User: The target is a bAvd-like domain-containing protein from Bacteria candidate phyla.

Target sequence: MENFHSKDLYSEIPIVRKMLDLYKLFYGYLALFPKKDKYALGSKCEMYIISTLELALAASSSSREEKLIFVKQASTKFDSLKVFLRLANELRILDNKKYLELQKHIQEIGRMLGGWQKTLR

Starting nanobody, numbered sequentially like the target: QVQLVESGGGLVRTGGSLRLSCAASGSSDSHRFTKWYRQAPGLQREWIATIFYSGDTIYASSVEGRFTGSRENEETVYLYLNNLEPEDTAVYYCEVILIFSVESYWGQGTQVTVSS

In silico complex, binder last:
Amino acid sequence: MENFHSKDLYSEIPIVRKMLDLYKLFYGYLALFPKKDKYALGSKCEMYIISTLELALAASSSSREEKLIFVKQASTKFDSLKVFLRLANELRILDNKKYLELQKHIQEIGRMLGGWQKTLR
Amino acid sequence: QVQLVESGGGLVRTGGSLRLSCAASGSSDSHRFTKWYRQAPGLQREWIATIFYSGDTIYASSVEGRFTGSRENEETVYLYLNNLEPEDTAVYYCEVILIFSVESYWGQGTQVTVSS
């Protein structure tokens, strides 16, 4: 068993694609953070996006029981991301336009995580 | 081309310990995580642990408290198997997932045999 293609992971779980879209958007905004914030609050937000993404990927190759463990953890990391993004907006690091654009992705992914968790209970 | 090697298996007595390693080389994608599985004769492959990019680890209930995962570096993770029992006899496999390229790779497995 040499290699499973990324296409199989994408085709099973659209949330992985949506998380990658979120990451790309945030990565562009992160480049604009003030230096002090980039390596503190910015880095923390980036790590929560990555953690949510890897938990979604871990769930995609798991049995039903294991999927629930990973999806619950993904939701927890994602909730932390929401908190830190709001903080970045409150501190004026992310302006309202950028924050609202990120929120469109956040809302969609939140619905997907909630739905995924429901199907696994 | 990713090359993935499990090692560290062997024959051990009940109560013994082993350290398995999973080393993956040949990719520029440094963001990765590793899942460990085992497959005993006549049974389905069982997930036992996931070691994330951060080094955080989640365990299956069947091995929690006895097995410990750790990340040595970007290429290598370890799985420490302690207080081994005959029921732990299996081929142990690692799966490495490249987070941003969304690809996974499997090793060929390493045999762990626990004698009474």
């Amino acid at each position: 068993m040499e290699n499973f293609h990324s296409k199989d992971l994408y085709s099973e779980i659209p949330i992985v694609r949506k998380m990658l879209d979120l990451y790309k958007l945030f990565y562009g905004y992160l480049a604009l953070f003030p230096k002090k914030d980039k390596y503190a609050l910015g880095s923390k937000c980036e790590m929560y996006i990555i953690s949510t993404l890897e938990l979604a990927l871990a769930a995609s190759s798991s049995s039903r029981e294991e999927k629930l463990i990973f999806v619950k953890q993904a939701s927890t990391k994602f909730d932390s991301l929401k908190v830190f993004l709001r903080l970045a907006n409150e501190l004026r690091i992310l302006d309202n336009k950028k924050y609202l654009e990120l929120q469109k992705h956040i809302q969609e992914i939140g619905r997907m995580l909630g739905g995924w968790q429901k199907t696994l209970r | 081309q990713v090359q993935l090697v499990e090692s560290g298996g062997g024959l051990v007595r009940t109560g013994g310990s082993l350290r398995l390693s999973c080393a993956a080389s040949g990719s520029s994608d440094s963001h990765r995580f590793t899942k460990w599985y085992r497959q005993a004769p006549g049974l389905q492959r069982e997930w036992i642990a996931t070691i994330f990019y951060s080094g955080d680890t989640i365990y299956a209930s069947s091995v929690e408290g006895r097995f410990t995962g750790s990340r040595e570096n970007e290429e290598t993770v370890y799985l420490y198997l302690n207080n081994l029992e005959p029921e732990d006899t299996a081929v142990y496999y690692c799966e490495v997932i490249l987070i941003f390229s969304v690809e996974s790779y499997w090793g060929q497995g390493t045999q762990v045999t626990v004698s009474s």

Reply: All structures and outcomes here are predictions from a model, untested by experiment.

User: What happens with Phe100Asn and Ser104Glu in the binder's CDR3?

Reply: This candidate scores far below the starting design, which remains the reference. Phe100 rests against target Tyr23, Ile50 and Leu53, whereas Asn100 only grazes Leu20 and Tyr23. Glu104 gains hydrogen bonds to target Ser6 and Tyr10, but these probably cannot make up for removing a ring from a hydrophobic patch.

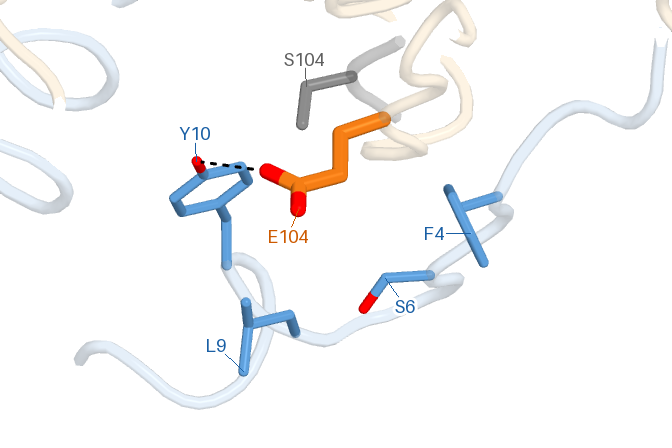
Ser104Glu is shown near target Ser6 and Tyr10, with the old side chain gray, the new one orange and target residues blue. Only one of the repeated predictions is pictured each time, with dashes for its possible hydrogen bonds; some don't hold up in repeat predictions, and the text doesn't count them.

User: What about Phe52Tyr and Asp56Leu in CDR2?

Reply: The pair is predicted to be strongly deleterious. Phe52 lies against target Glu54, Leu55 and Phe70; tyrosine trades Phe70 for Ala58, and binder Thr50 also loses Phe70. Leu56 gives up aspartate's faint contact with target Lys77. The added hydroxyl may suit this largely nonpolar spot poorly, though either substitution could be responsible.

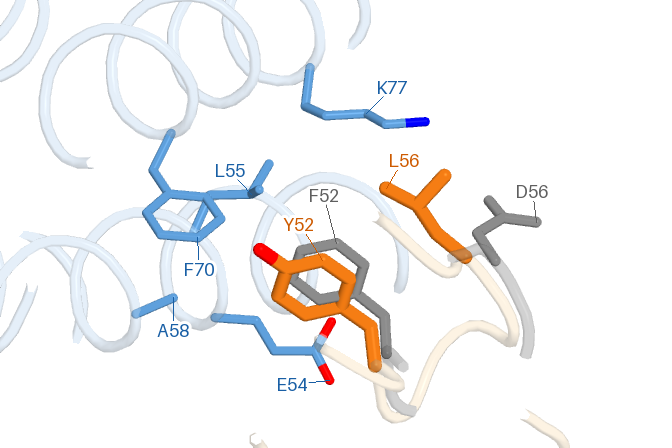
Phe52Tyr and Asp56Leu are shown with target Glu54, Leu55, Ala58, Phe70 and Lys77.

User: And Phe33Arg in CDR1 with Tyr105Ile in CDR3?

Reply: This candidate badly underperforms in silico. It cannot be placed reliably on the target, so its contacts are unknown. In the reference, Phe33 covers target Glu54, Leu57 and Ala58, while Tyr105 has no stable partner. That makes a charged arginine on the partly hydrophobic helix face the likelier problem.

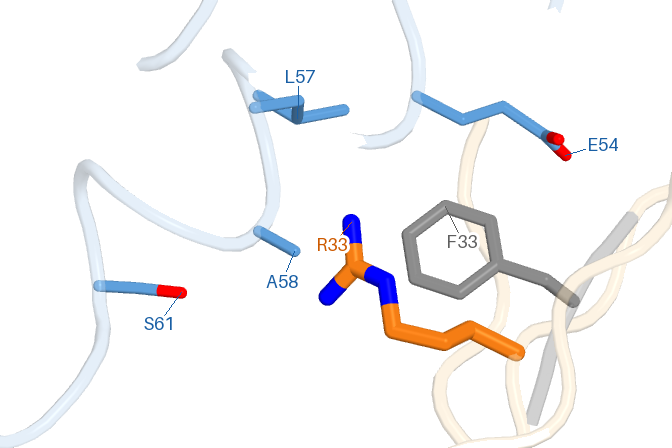
Phe33Arg appears beside target Glu54, Leu57, Ala58 and Ser61.

User: How do Ile97Phe and Val102Ala in CDR3 fare?

Reply: Together they outperform the reference in silico, and both are carried forward. Ile97 only brushes target Leu57, but Phe97 reaches Tyr10, Leu57 and Ser61. Ala102 keeps valine's contact with target Tyr10, adds Ser11 and forms a backbone hydrogen bond with Tyr10. Binder Ser104 also pairs its backbone with target Asp8, although binder Glu95 now sits near that like charge. Plausibly the ring fills a gap while the smaller alanine lets the backbones approach.

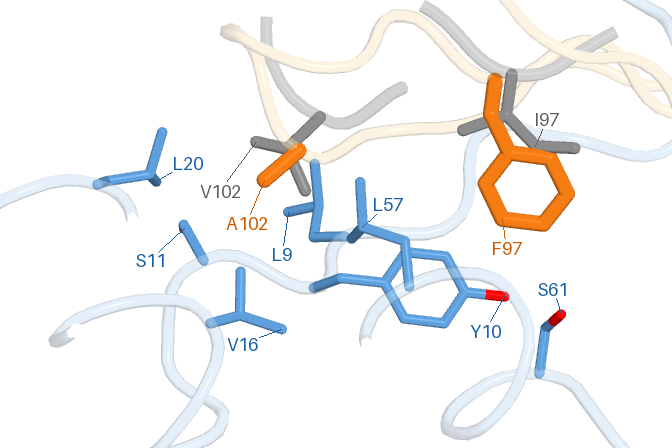
Ile97Phe and Val102Ala are drawn with target Tyr10, Ser11, Leu57 and Ser61.

User: From that new reference, what do Phe52Asn and Phe97Tyr do?

Reply: They are predicted to diminish binding sharply, and no trustworthy pose emerges. Both add polarity where phenyl rings meet the target, Phe52 at Leu55 and Phe70, and Phe97 at Tyr10 and Leu57. Burying polar groups there may be costly, but there are no new contacts to confirm it.

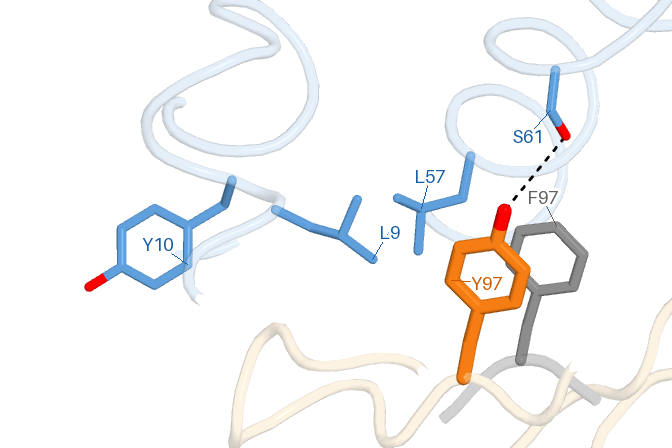
Phe97Tyr is shown among target Leu9, Tyr10, Leu57 and Ser61.

User: What about Glu103Asp and Ser104Leu in CDR3?

Reply: The candidate is far inferior by the score. Glu103 forms a salt bridge with target Lys7, which the shorter aspartate does not keep. Leu104 loses serine's backbone bond to target Asp8 and merely skims Phe4 and His5. Binder Phe97 also leaves target Tyr10 and Ser61, suggesting that the disturbance spreads along the loop.

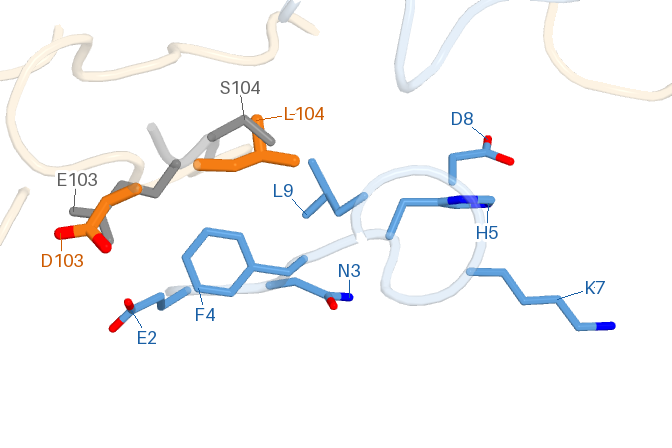
Glu103Asp and Ser104Leu appear with target Phe4, His5, Lys7 and Asp8.

User: And Tyr53Arg in CDR2 with Phe97His?

Reply: These are predicted to be neutral, so the reference stays. Arg53 loses tyrosine's contact with target Met47 but keeps the backbone bond to Glu54, adding a salt bridge there and a hydrogen bond to Ser51. His97 retains target Tyr10 and hydrogen-bonds to Ser61, while losing Leu57. New polar contacts may offset the lost packing.

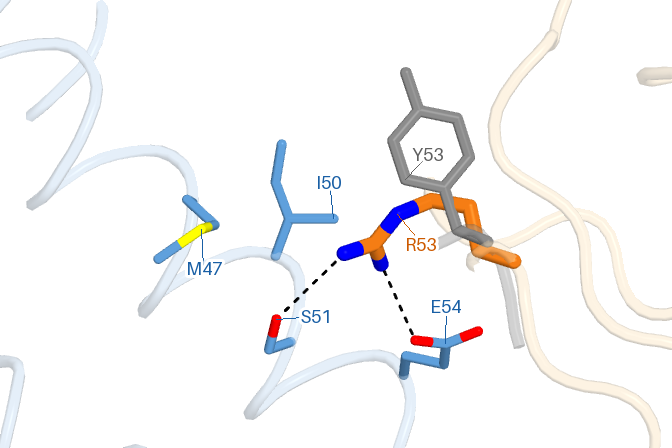
Tyr53Arg is drawn beside target Met47, Ile50, Ser51 and Glu54.

User: What comes of Lys35Gln in CDR1 with Phe52Asn?

Reply: The pair scores far below the reference, and the binder shifts on the target. Lys35 hydrogen-bonds to target Ser61 and Ser62 and forms a salt bridge with Glu66; glutamine bonds to Tyr10 instead. Asn52 hydrogen-bonds to target Glu54 but abandons Leu55 and Phe70. Losing a charged anchor and a hydrophobic one together probably explains the shift.

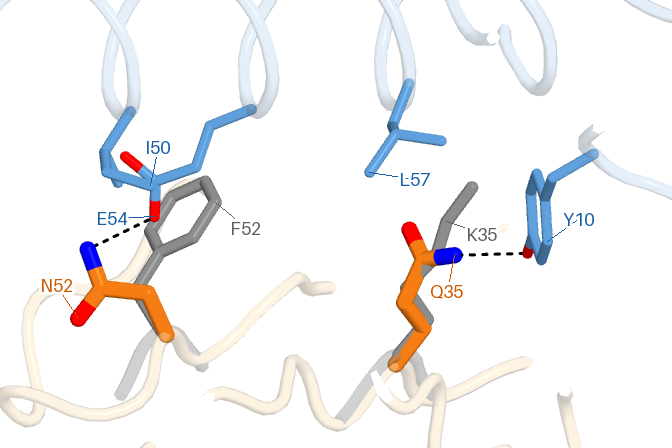
Lys35Gln and Phe52Asn are shown near target Tyr10, Glu54 and Leu57, with the old binder laid onto the new pose.

User: How about Ser104Gly and Tyr105Trp?

Reply: This candidate scores about level with the reference and is not adopted. Gly104 loses the backbone bond to target Asp8 and only brushes Ser6 and Tyr10. Trp105 gives up tyrosine's contact with target Lys7 without finding another. Those two interactions therefore seem dispensable.

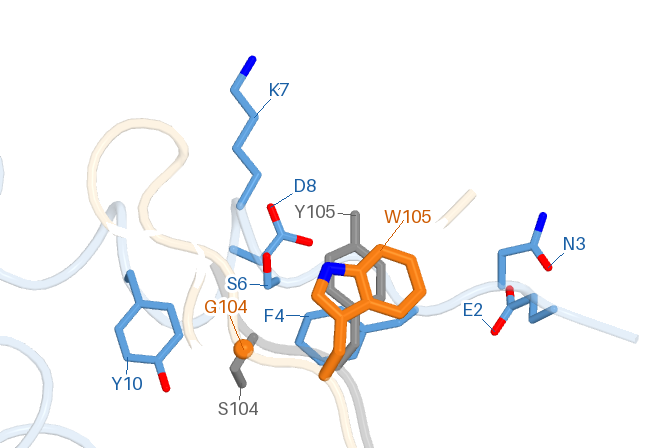
Ser104Gly and Tyr105Trp appear with target Ser6, Lys7, Asp8 and Tyr10.

User: What do Phe52Thr and Ala102Gly do?

Reply: They are predicted to be highly deleterious, leaving no dependable pose. Threonine is smaller and more polar than the ring that covers target Leu55 and Phe70. Glycine removes alanine's methyl group near target Tyr10 and Ser11, and may loosen the paired backbone. Either could account for the drop.

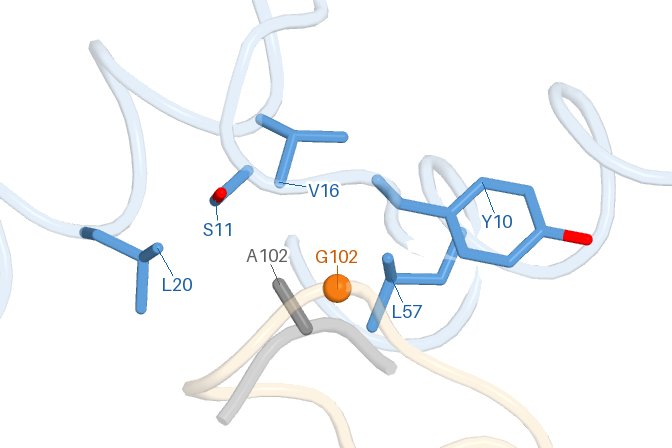
Ala102Gly is shown near target Tyr10 and Ser11, with the variant laid onto the earlier design's pose.

User: And His31Asn in CDR1 with Thr50Asp in CDR2?

Reply: The candidate underperforms by a wide margin in silico. Asn31 exchanges histidine's contact with target Ile50 for a hydrogen bond to Tyr23. Thr50 sits against target Phe70, whereas Asp50 only just reaches Ala58, and binder Lys35 loses hydrogen bonds to target Ser62 and the Ser61 backbone. A carboxylate is probably unwelcome beside that aromatic ring and may divert the lysine.

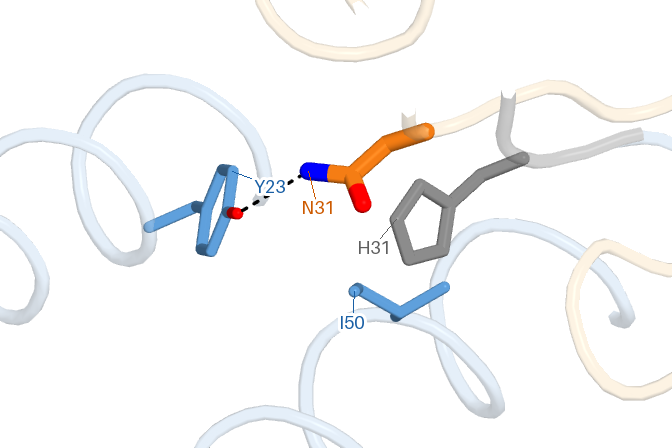
His31Asn is drawn with target Tyr23 and Ile50.

User: What about Ile99His and Glu103Asn in CDR3?

Reply: These are predicted to diminish binding greatly. Ile99 contacts target Leu53 and Glu54; histidine hydrogen-bonds to Glu54 but leaves Leu53. Asn103 loses the salt bridge to target Lys7, and binder Ser104 and Trp106 lose their bonds to target Asp8. Both candidates that replace Glu103 drop steeply, hinting that its reach and charge matter, though neither isolates it.

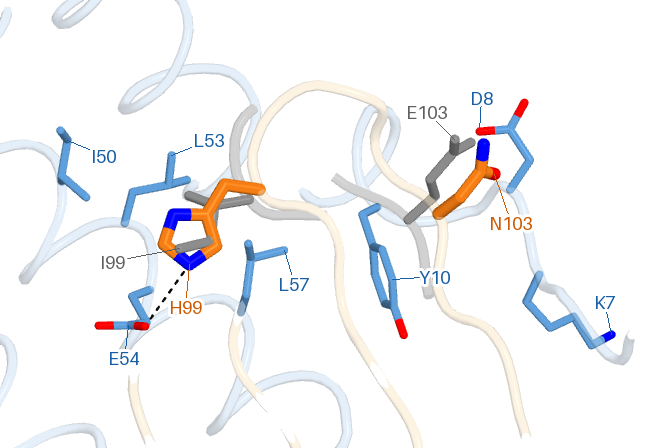
Ile99His and Glu103Asn appear with target Lys7, Asp8, Leu53 and Glu54.

User: How do Thr34Val in CDR1 and Asp56Glu fare?

Reply: This candidate is superior by the score and becomes the reference. Asp56 has no stable partner, while the longer glutamate forms a salt bridge with target Lys77. Binder His31 loses target Ile50, and Lys35 its bond to the target's Ser61 backbone. The bridge is the visible explanation, but Val34, which like threonine makes no lasting target contact, could help within the nanobody's fold.

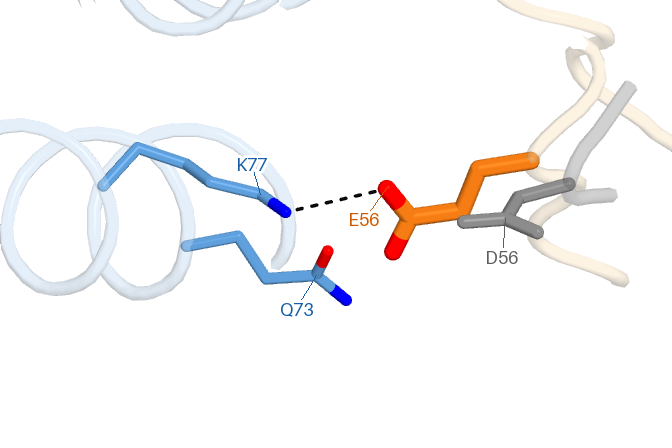
Asp56Glu is shown beside target Gln73 and Lys77.

User: What happens with Arg32Lys in CDR1 and Phe52Leu?

Reply: The pair is predicted to be neutral, and the reference is unchanged. Lys32 loses only arginine's glancing contact with target Glu54. Leu52 lies against target Glu54 and Leu55, just as Phe52 does in this reference. Set beside the tyrosine, asparagine and threonine candidates, this suggests that position 52 needs nonpolar bulk more than aromaticity.

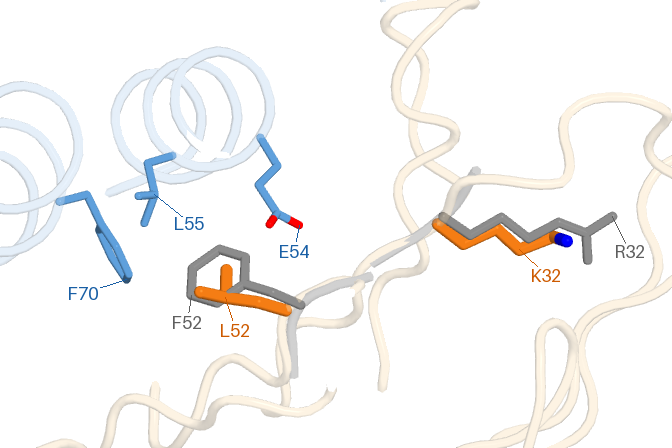
Arg32Lys and Phe52Leu are drawn with target Glu54, Leu55 and Phe70.

User: And Phe33Trp with Lys35Thr?

Reply: They score far below the reference, with no reliable placement on the target. Tryptophan may be too large for phenylalanine's seat on target Glu54, Leu57 and Ala58. Threonine is probably too short to reproduce lysine's hydrogen bonds to target Ala58, Ser61 and Ser62.

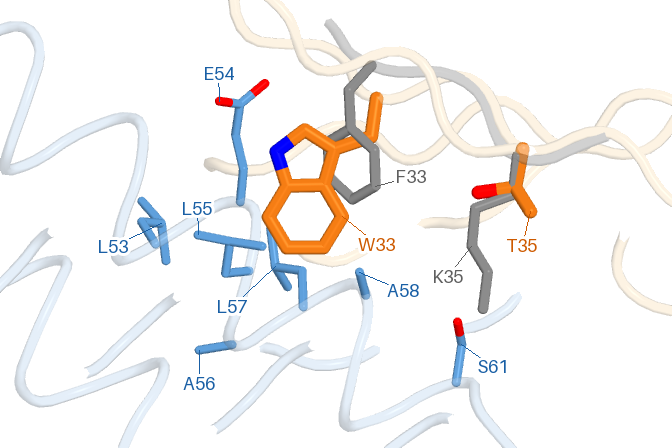
Phe33Trp and Lys35Thr are shown near target Glu54, Leu57, Ala58 and Ser61, with the variant laid onto the earlier design's pose.

User: What about Phe33Leu and Tyr105Gly?

Reply: This candidate is greatly inferior by the score. Leu33 keeps target Leu57 but loses Glu54 and Ala58. Tyr105 leans on target His5 and Lys7, whereas glycine only skims Asn3, Phe4 and His5. Since an earlier candidate tolerates losing Tyr105's contact, poorer coverage at position 33 seems the likelier cause, though glycine's flexibility may contribute.

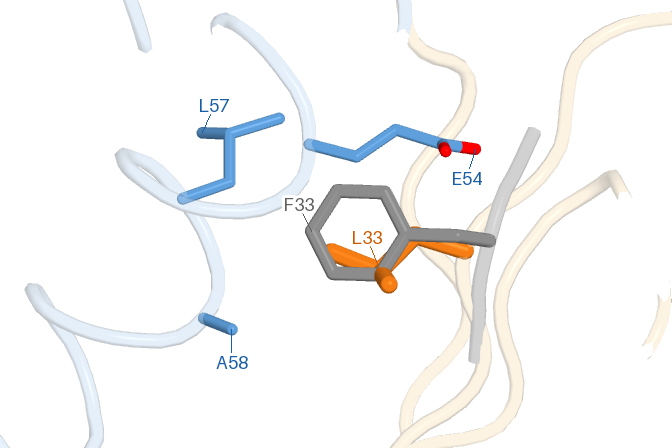
Phe33Leu appears beside target Glu54, Leu57 and Ala58.

User: Which design is best overall, and what does this target want from a binder?

Reply: The best carries Thr34Val, Asp56Glu, Ile97Phe and Val102Ala. It scores far above the start, and its interface is predicted with confidence.

Final sequence: QVQLVESGGGLVRTGGSLRLSCAASGSSDSHRFVKWYRQAPGLQREWIATIFYSGETIYASSVEGRFTGSRENEETVYLYLNNLEPEDTAVYYCEVFLIFSAESYWGQGTQVTVSS

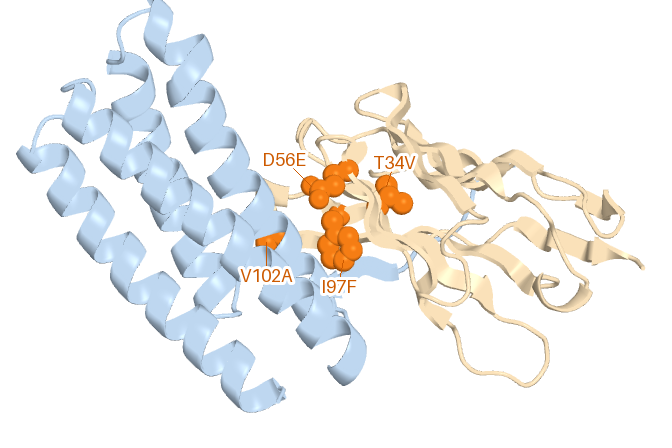
The final complex shows the target in pale blue and the binder in pale orange, with side chains that differ from the start as orange spheres.

The predictions favor nonpolar coverage of the target's helices: binder Phe33 on Leu57 and Ala58, Phe97 on Leu57 and nearby Tyr10, Ile99 on Leu53, Phe100 on Tyr23 and Ile50, and phenylalanine or leucine at 52 on Leu55. Binder Trp47, Thr50 and Ile58 surround target Phe70.

Around this core, they favor long charged side chains: Lys35 toward target Ser61 and Ser62, Glu56 toward Lys77, and Glu103 toward Lys7. A small alanine at binder position 102 suits backbone pairing with target Tyr10, while positions 32, 53, 104 and 105 tolerate some change.

They disfavor polar replacements at 52 and 100, a charge at 50, resizing Phe33, and shortening Lys35 or Glu103. Because the substitutions all come in pairs, each single-position preference remains an inference.